User: What is the target, and where does the binder sit on it? I am starting from a 64-residue minibinder.

Target: MAVVVGFIPTPVGFDALDTARAQAESRGGPLIVLNVVHSNDEDDPRHASDGDLDAAADRLRGSAVRVDIRQETSDEDISDVLLDTVEKEKAELLVIGLRRERDVARHLLGITPQKLLLSAPCDVLVV

Starting binder: SIVTKTVEFIIKGFTDKQKAELRPYLEELAAKLKEKIGPDANPEHEIFENKEGLLVLRVTWLQN

A model of the two together, with the target as the first chain:
């Protein structure tokens, strides 16, 4: 049973990889790691460099399940790319990281996290 | 046949204070999801902490 994790190269993003791997191993399915990059902004802090992707792979080395690390460049809303991946992989869990800022509840109800929670065809685990 | 559909939003890594702060926002999210699902599906929700201490929003509705 597949697990999809939305990855950004931040401390919480790397912690989300660990949580998602544990979930995938428990479910016996592959872990799909997806970093989505907006095509018109190379300076976007959500953009994983080749080094960031190597670090993610190193962190997940030795996983008991297949790990598939992807970076997709898209003009679409990041949440739509994540939801499309969940549907294509028939994932039973979507894992996302949430920045630990002063007003954490406001960030949970932000446009991107809220859209994911309202539209996901599966359970969502927020780390 | 009519089946019961359930989806859960599970929130990990927050303190008890942060979970208390999140509860009213989870009620707002539940209301939005129920509106999207529609009243004919008889949506219901529950907000609780599971046995692992994680805050959960569970939404349940009838699906044809």
């Amino acid at each position: 049973m597949a697990v999809v994790v939305g990855f950004i190269p931040t401390p919480v993003g790397f912690d989300a990889l660990d949580t998602a791997r544990a979930q995938a191993e428990s479910r016996g399915g592959p872990l799909i790691v997806l970093n989505v990059v907006h095509s018109n902004d190379e300076d976007d802090p959500r953009h994983a460099s080749d080094g960031d992707l190597d670090a993610a792979a190193d962190r997940l080395r030795g996983s008991a399940v297949r790990v598939d690390i992807r970076q997709e460049t898209s003009d679409e809303d990041i949440s739509d790319v994540l939801l499309d991946t969940v549907e294509k992989e028939k994932a039973e869990l979507l894992v996302i990281g949430l920045r630990r800022e002063r007003d954490v509840a406001r960030h949970l109800l932000g446009i991107t996290p809220q859209k994911l929670l309202l539209s996901a065809p599966c359970d969502v685990l927020v780390v | 046949s009519i089946v019961t559909k359930t989806v859960e939003f599970i929130i990990k890594g927050f303190t008890d204070k942060q979970k208390a702060e999140l509860r009213p926002y989870l009620e707002e999210l539940a209301a939005k999801l129920k509106e999207k699902i529609g009243p004919d599906a008889n949506p219901e929700h529950e907000i609780f902490e599971n046995k692992e201490g994680l805050l959960v929003l569970r939404v349940t509705w009838l699906q044809n």

Expert: The target is a universal stress protein from Actinomycetes. The binder's first strand pairs with the target strand running from D123 to V127, and its first helix lies against target residues between V104 and S119. Every structure here is model-generated, and every effect on binding is predicted from those models, not measured. Each variant is compared with the template, the best design so far, beginning with your sequence.

User: Should I prioritize L22P with L33I when choosing which binders to make?

Expert: No, predicted binding falls. Both leucines sit in the binder's helix, L22 against target A105 and L108, and L33 against target L118. P22 makes no lasting contact, I33 only grazes target L109, and the binder shifts. Proline may distort the helix, but the two effects cannot be separated.

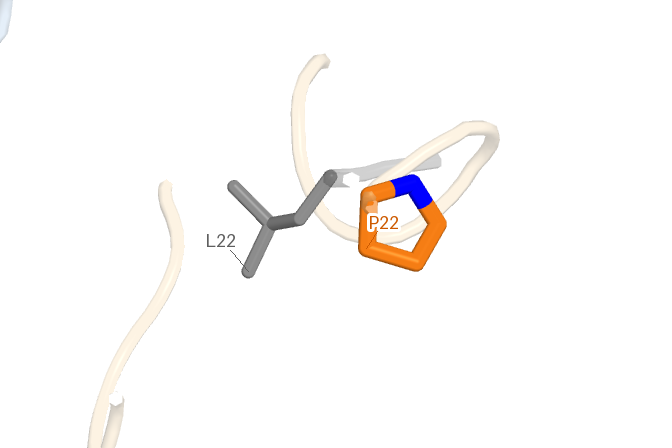
L22P, with the old binder laid onto the new pose, the old side chain gray and the new one orange; target residues, blue elsewhere, are too distant to draw. Throughout, dashed lines are the polar contacts of just the one model drawn; the text counts only contacts that most of the models share.

User: Does I10V with Q18M disrupt association with the target?

Expert: Yes, modelled association weakens. Like the isoleucine, V10 pairs its backbone with target V124 and V126 and rests on L125. In the binder's helix, M18 loses glutamine's faint touch on target V104, and K32 stops packing against target Q114. These small differences do not single out a cause.

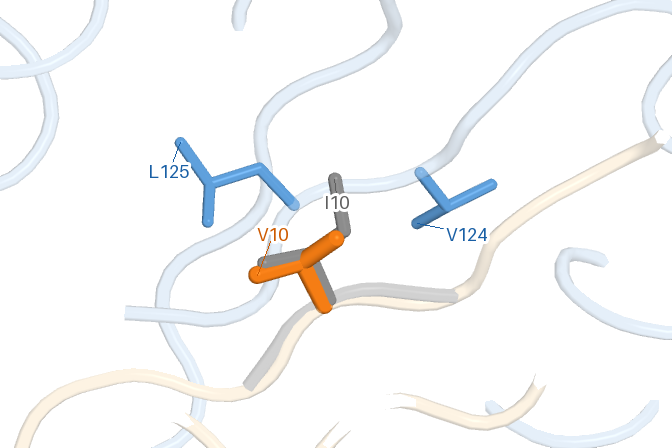
I10V beside target V124 and L125.

User: If F9Y were made, would binding suffer?

Expert: Yes, it is predicted to suffer. F9, on the binder's strand, lies against target L117 and V124. Tyrosine keeps both and adds P113 and V126, so more contact need not help. Its hydroxyl may be costly to bury among nonpolar side chains.

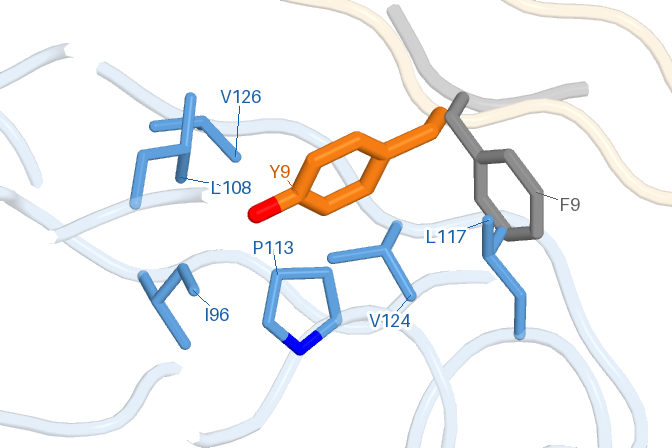
F9Y among target residues including P113, L117, V124 and V126.

User: Should I prioritize L29E?

Expert: No, predicted binding falls sharply. L29, in the binder's helix, nestles against target L117 and L118, whereas glutamate leaves both for L109. A charged group is probably a poor partner for this leucine-rich surface.

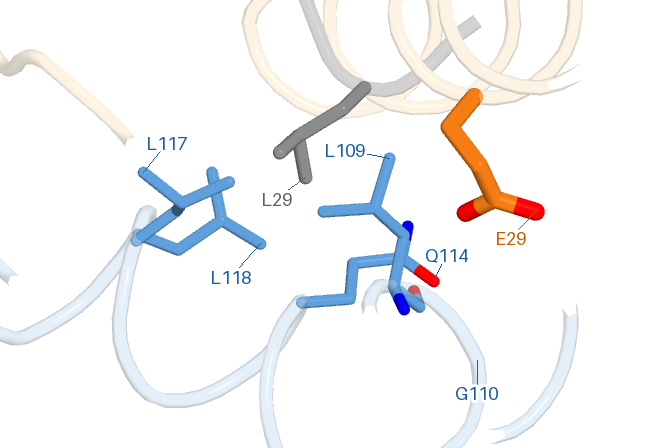
L29E with target L109, G110, Q114, L117 and L118.

User: Does F14E with K32D disrupt association?

Expert: Yes, severely, according to the prediction. In the loop after the binder's strand, F14 covers target R100 and V104, and glutamate trades that packing for a salt bridge to R100. In the helix, D32 still hydrogen-bonds to target Q114 but loses lysine's packing against Q114 and L118. The new charge pair apparently cannot repay the combined losses.

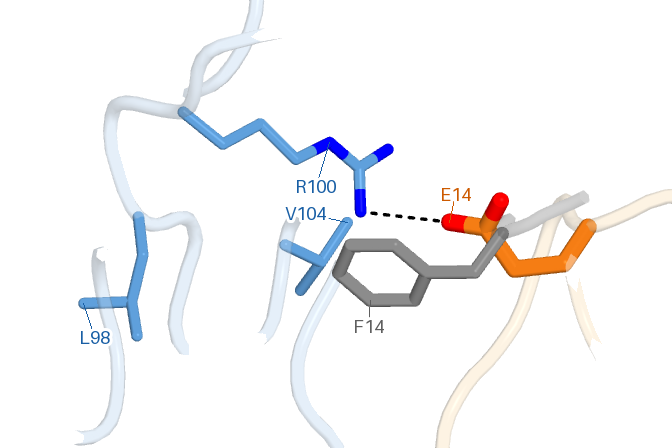
F14E near target L98, R100 and V104.

User: Would binding suffer with F9I?

Expert: No, predicted binding improves greatly, and this variant becomes the template. Isoleucine keeps the contact with target L117 and gives up V124, while binder F14 gains target L98. Given the tyrosine result, a compact, strand-favoring side chain may fit here better than an aromatic ring.

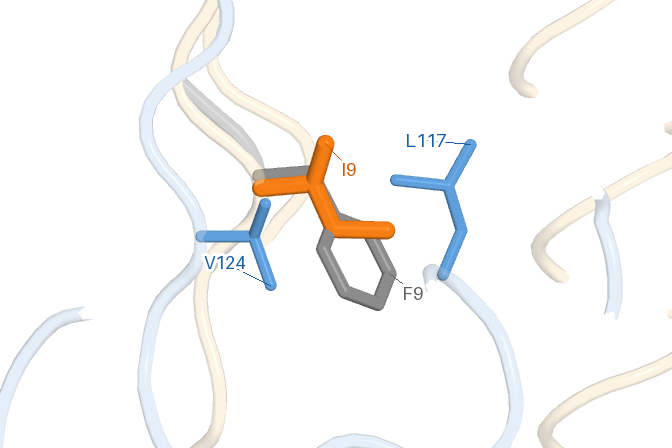
F9I beside target L117 and V124.

User: Does Q18V with L33V deserve priority?

Expert: No, expected binding drops steeply. V18 loses the contact that glutamine makes with target A105 in this template. V33 reaches target Q114 and L117 as well as L118, but the binder shifts, its K32 leaves L118, and its K36 loses a hydrogen bond to target S119. Valine's poor fit to helices could contribute at either position.

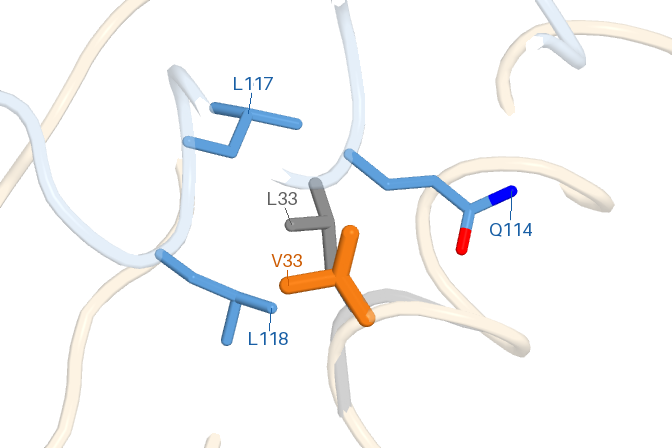
L33V with target Q114, L117 and L118, the old binder laid onto the new pose.

User: Is association disrupted by Q18H with E21D?

Expert: Yes, it is predicted to weaken. Histidine also loses the contact with target A105. Binder E21, a helical turn away, skims target V104, A105 and R106, and the shorter aspartate skims only A105. Together they may loosen this end of the helix.

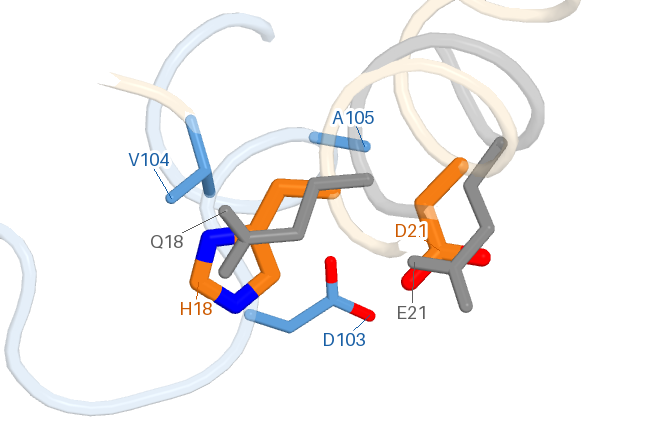
E21D and Q18H near target D103, V104 and A105.

User: If K12L and Q18Y were made, would binding suffer?

Expert: Yes, computed binding declines. L12 keeps the strand pairing with target V126 and adds packing against V127, but lacks the backbone hydrogen bond that K12 makes to target R100. Y18 meets target R102 instead of A105. Binder F14 also comes away from target L98 and R100, so a less settled loop may be the cost.

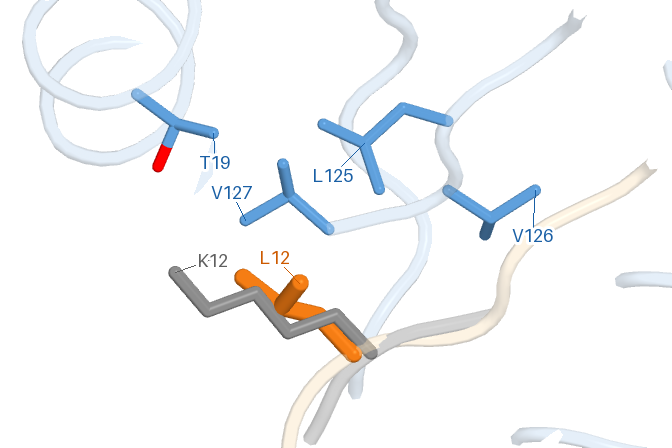
K12L with target T19, L125, V126 and V127.

User: Should I put E21W high on my list?

Expert: No, predicted binding is far weaker. Glutamate only brushes the target, and tryptophan does likewise, at R102 and A105. Binder F14 loses target L98, but the contacts do not explain so large a drop.

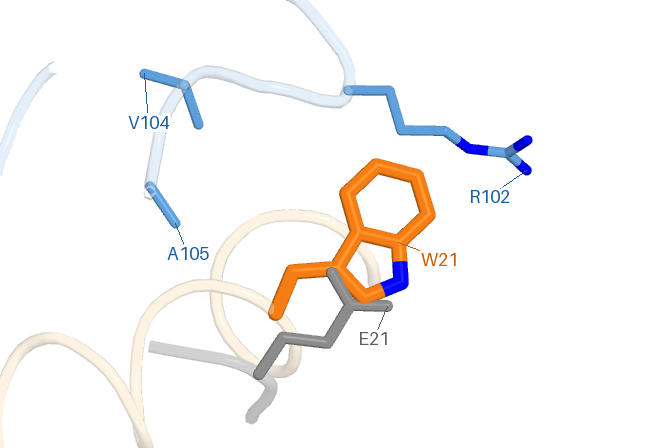
E21W near target R102, V104 and A105.

User: Does E21W together with L22Y disrupt association?

Expert: Yes, modelled association is badly disrupted. The template's L22 sits against target A105 and L109, while neither new ring holds a contact. The binder moves, and its I9 leaves target L117. Tyrosine may be too bulky, though E21W is already very unfavorable alone.

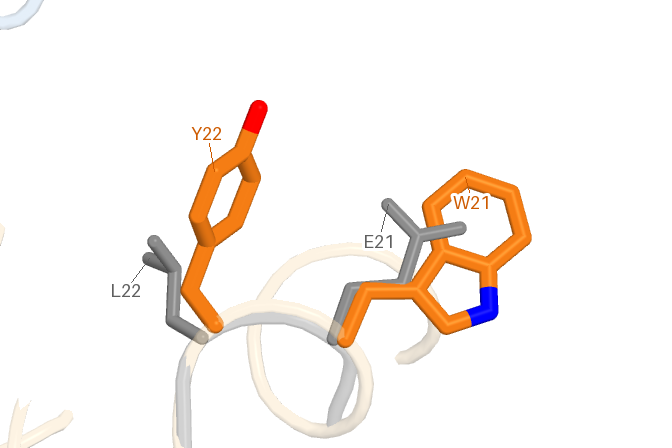
L22Y and E21W, with the old binder laid onto the new pose and no target residue near enough to draw.

User: Would L22S with K36S make binding suffer?

Expert: Yes, a large loss is predicted. S22 keeps target A105 but loses L109. Farther along the helix, K36 hydrogen-bonds to target S119 and the L118 backbone, whereas S36 hardly reaches L118. The binder shifts, and serine may be too short at one or both positions.

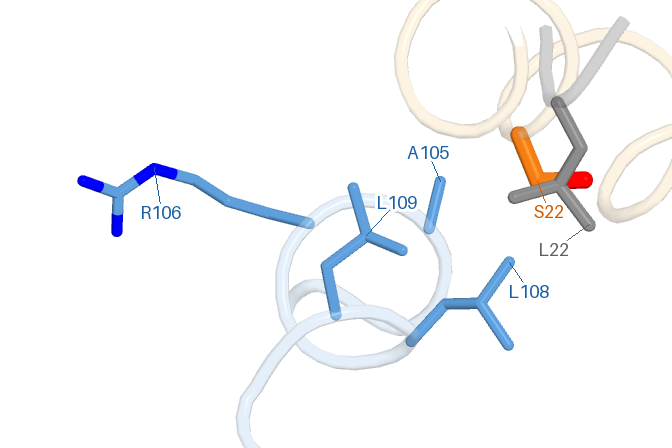
L22S with target A105, R106, L108 and L109.

User: Should I prioritize E8H with G13W?

Expert: There is no particular reason to, since predicted binding is about the same, and the template stays. Binder E8 puts a negative charge beside target D123, and histidine replaces that repulsion with packing and an extra hydrogen bond. In the loop, W13 rests on target V127, where glycine only grazed R100. However, binder K12 loses its bond to target R100 and F14 loses target L98, so gains and losses may cancel.

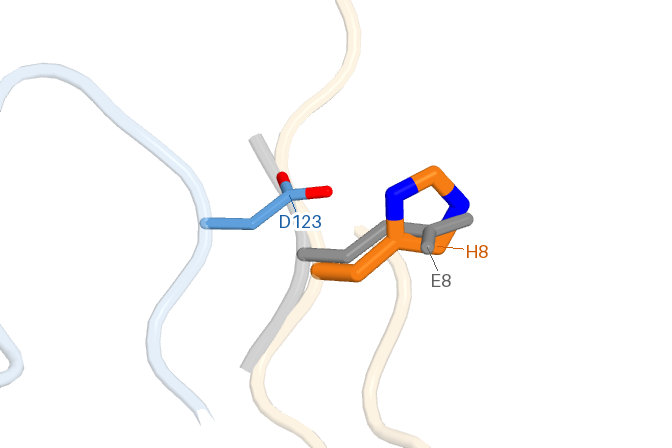
E8H beside target D123.

User: Does E8P with L26M disrupt association?

Expert: Yes, the prediction is far worse, and it gives no reliable placement from which to read new contacts. In the template, E8 pairs its backbone with target V124, while L26, in the helix, scarcely meets target L109. Proline has no amide hydrogen and could break the strand pairing, though its effect is not isolated.

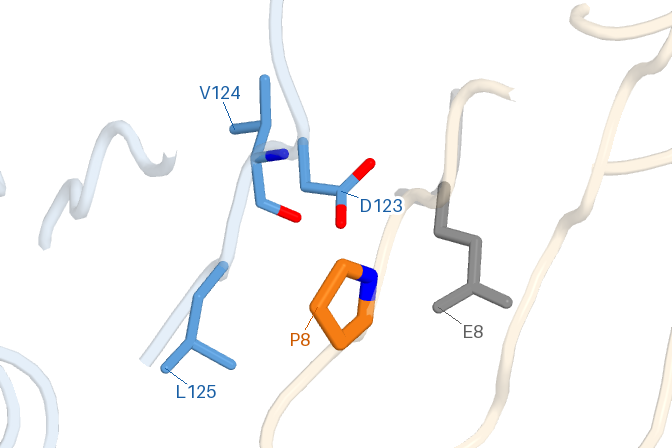
E8P with target D123, V124 and L125, the variant laid onto the earlier design's pose.

User: If V7K and E8N were made, would binding suffer?

Expert: No, it is expected to improve, and both substitutions join the template. V7 lightly touches target C122 and D123, whereas lysine reaches from the strand to hydrogen-bond with the backbone of target L117, L118 and A120. N8 keeps the strand pairing, removes the repulsion with target D123, and adds packing and a hydrogen bond there. Either or both could supply the gain.

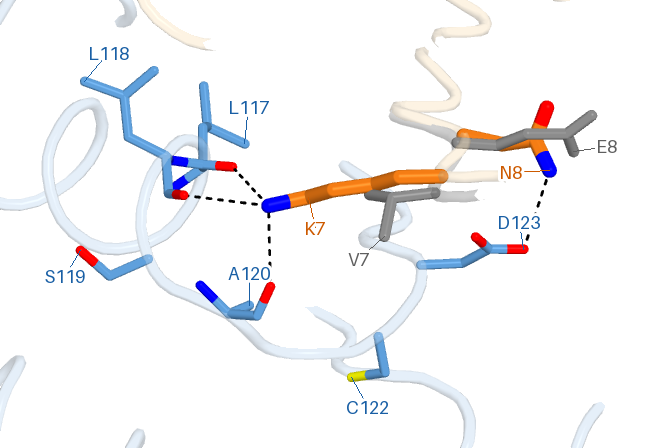
V7K and E8N with target residues including L117, L118, A120 and D123.

User: Is I11L with Y25V one to prioritize?

Expert: Yes, predicted binding rises, and both are carried forward. On the strand, L11 lies against target V126 as isoleucine does. In the helix, Y25 contacts only target L109, while V25 meets A105, L108 and L109. Binder K12 and E28 also gain packing against target V127 and L109, respectively. The smaller valine may let the helix sit closer, but neither substitution is tested alone.

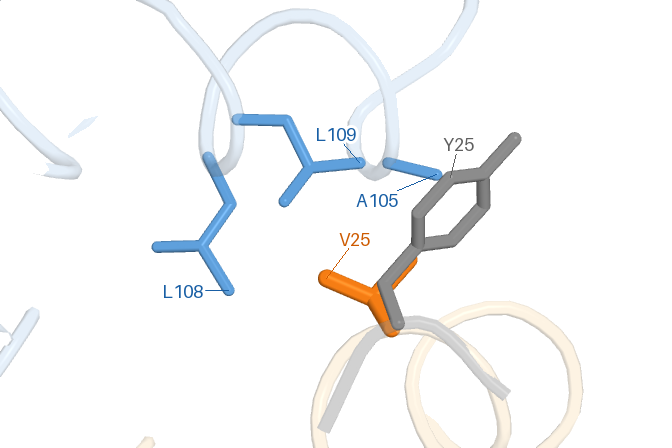
Y25V with target A105, L108 and L109.

User: Which design comes out best overall?

Expert: The one carrying V7K, E8N, F9I, I11L and Y25V. It is predicted to bind far better than the start, with a confidently modelled interface.

Final binder: SIVTKTKNIILKGFTDKQKAELRPVLEELAAKLKEKIGPDANPEHEIFENKEGLLVLRVTWLQN

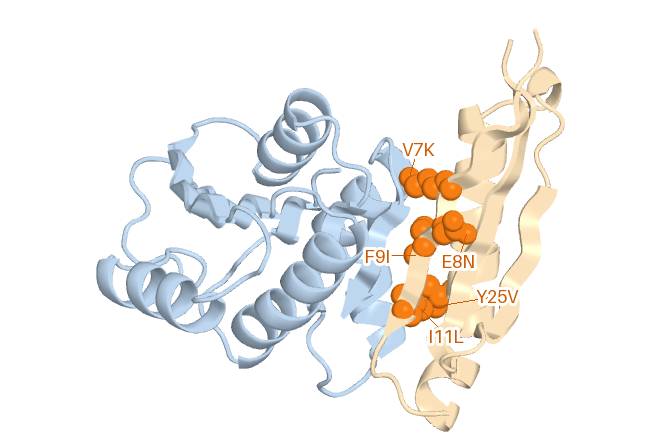
The final complex, with the target pale blue, the binder pale orange and the side chains that differ from the start as orange spheres.

User: What does this target want from a binder?

Expert: The predictions favor a strand whose positions 8, 10 and 12 pair with the backbone of target V124 and V126. The clearest gain comes from isoleucine in place of an aromatic ring at 9, against target L117. Lysine at 7, bonding to the target backbone, is favored together with a neutral polar residue at 8, beside target D123.

They also favor phenylalanine at 14, over target L98, R100 and V104, and an aliphatic helix face of L22, V25, L29 and L33 against the target's nonpolar surface, with binder K32 bonding to target Q114. Binder Q18 and E21 are best kept, although much of the evidence comes from paired substitutions.

The predictions argue against a negative charge at 29, tyrosine at 9 and tryptophan at 21. With less certainty, they also disfavor proline in the strand or helix, acidic residues at 14 and 32, and serine at 22 and 36.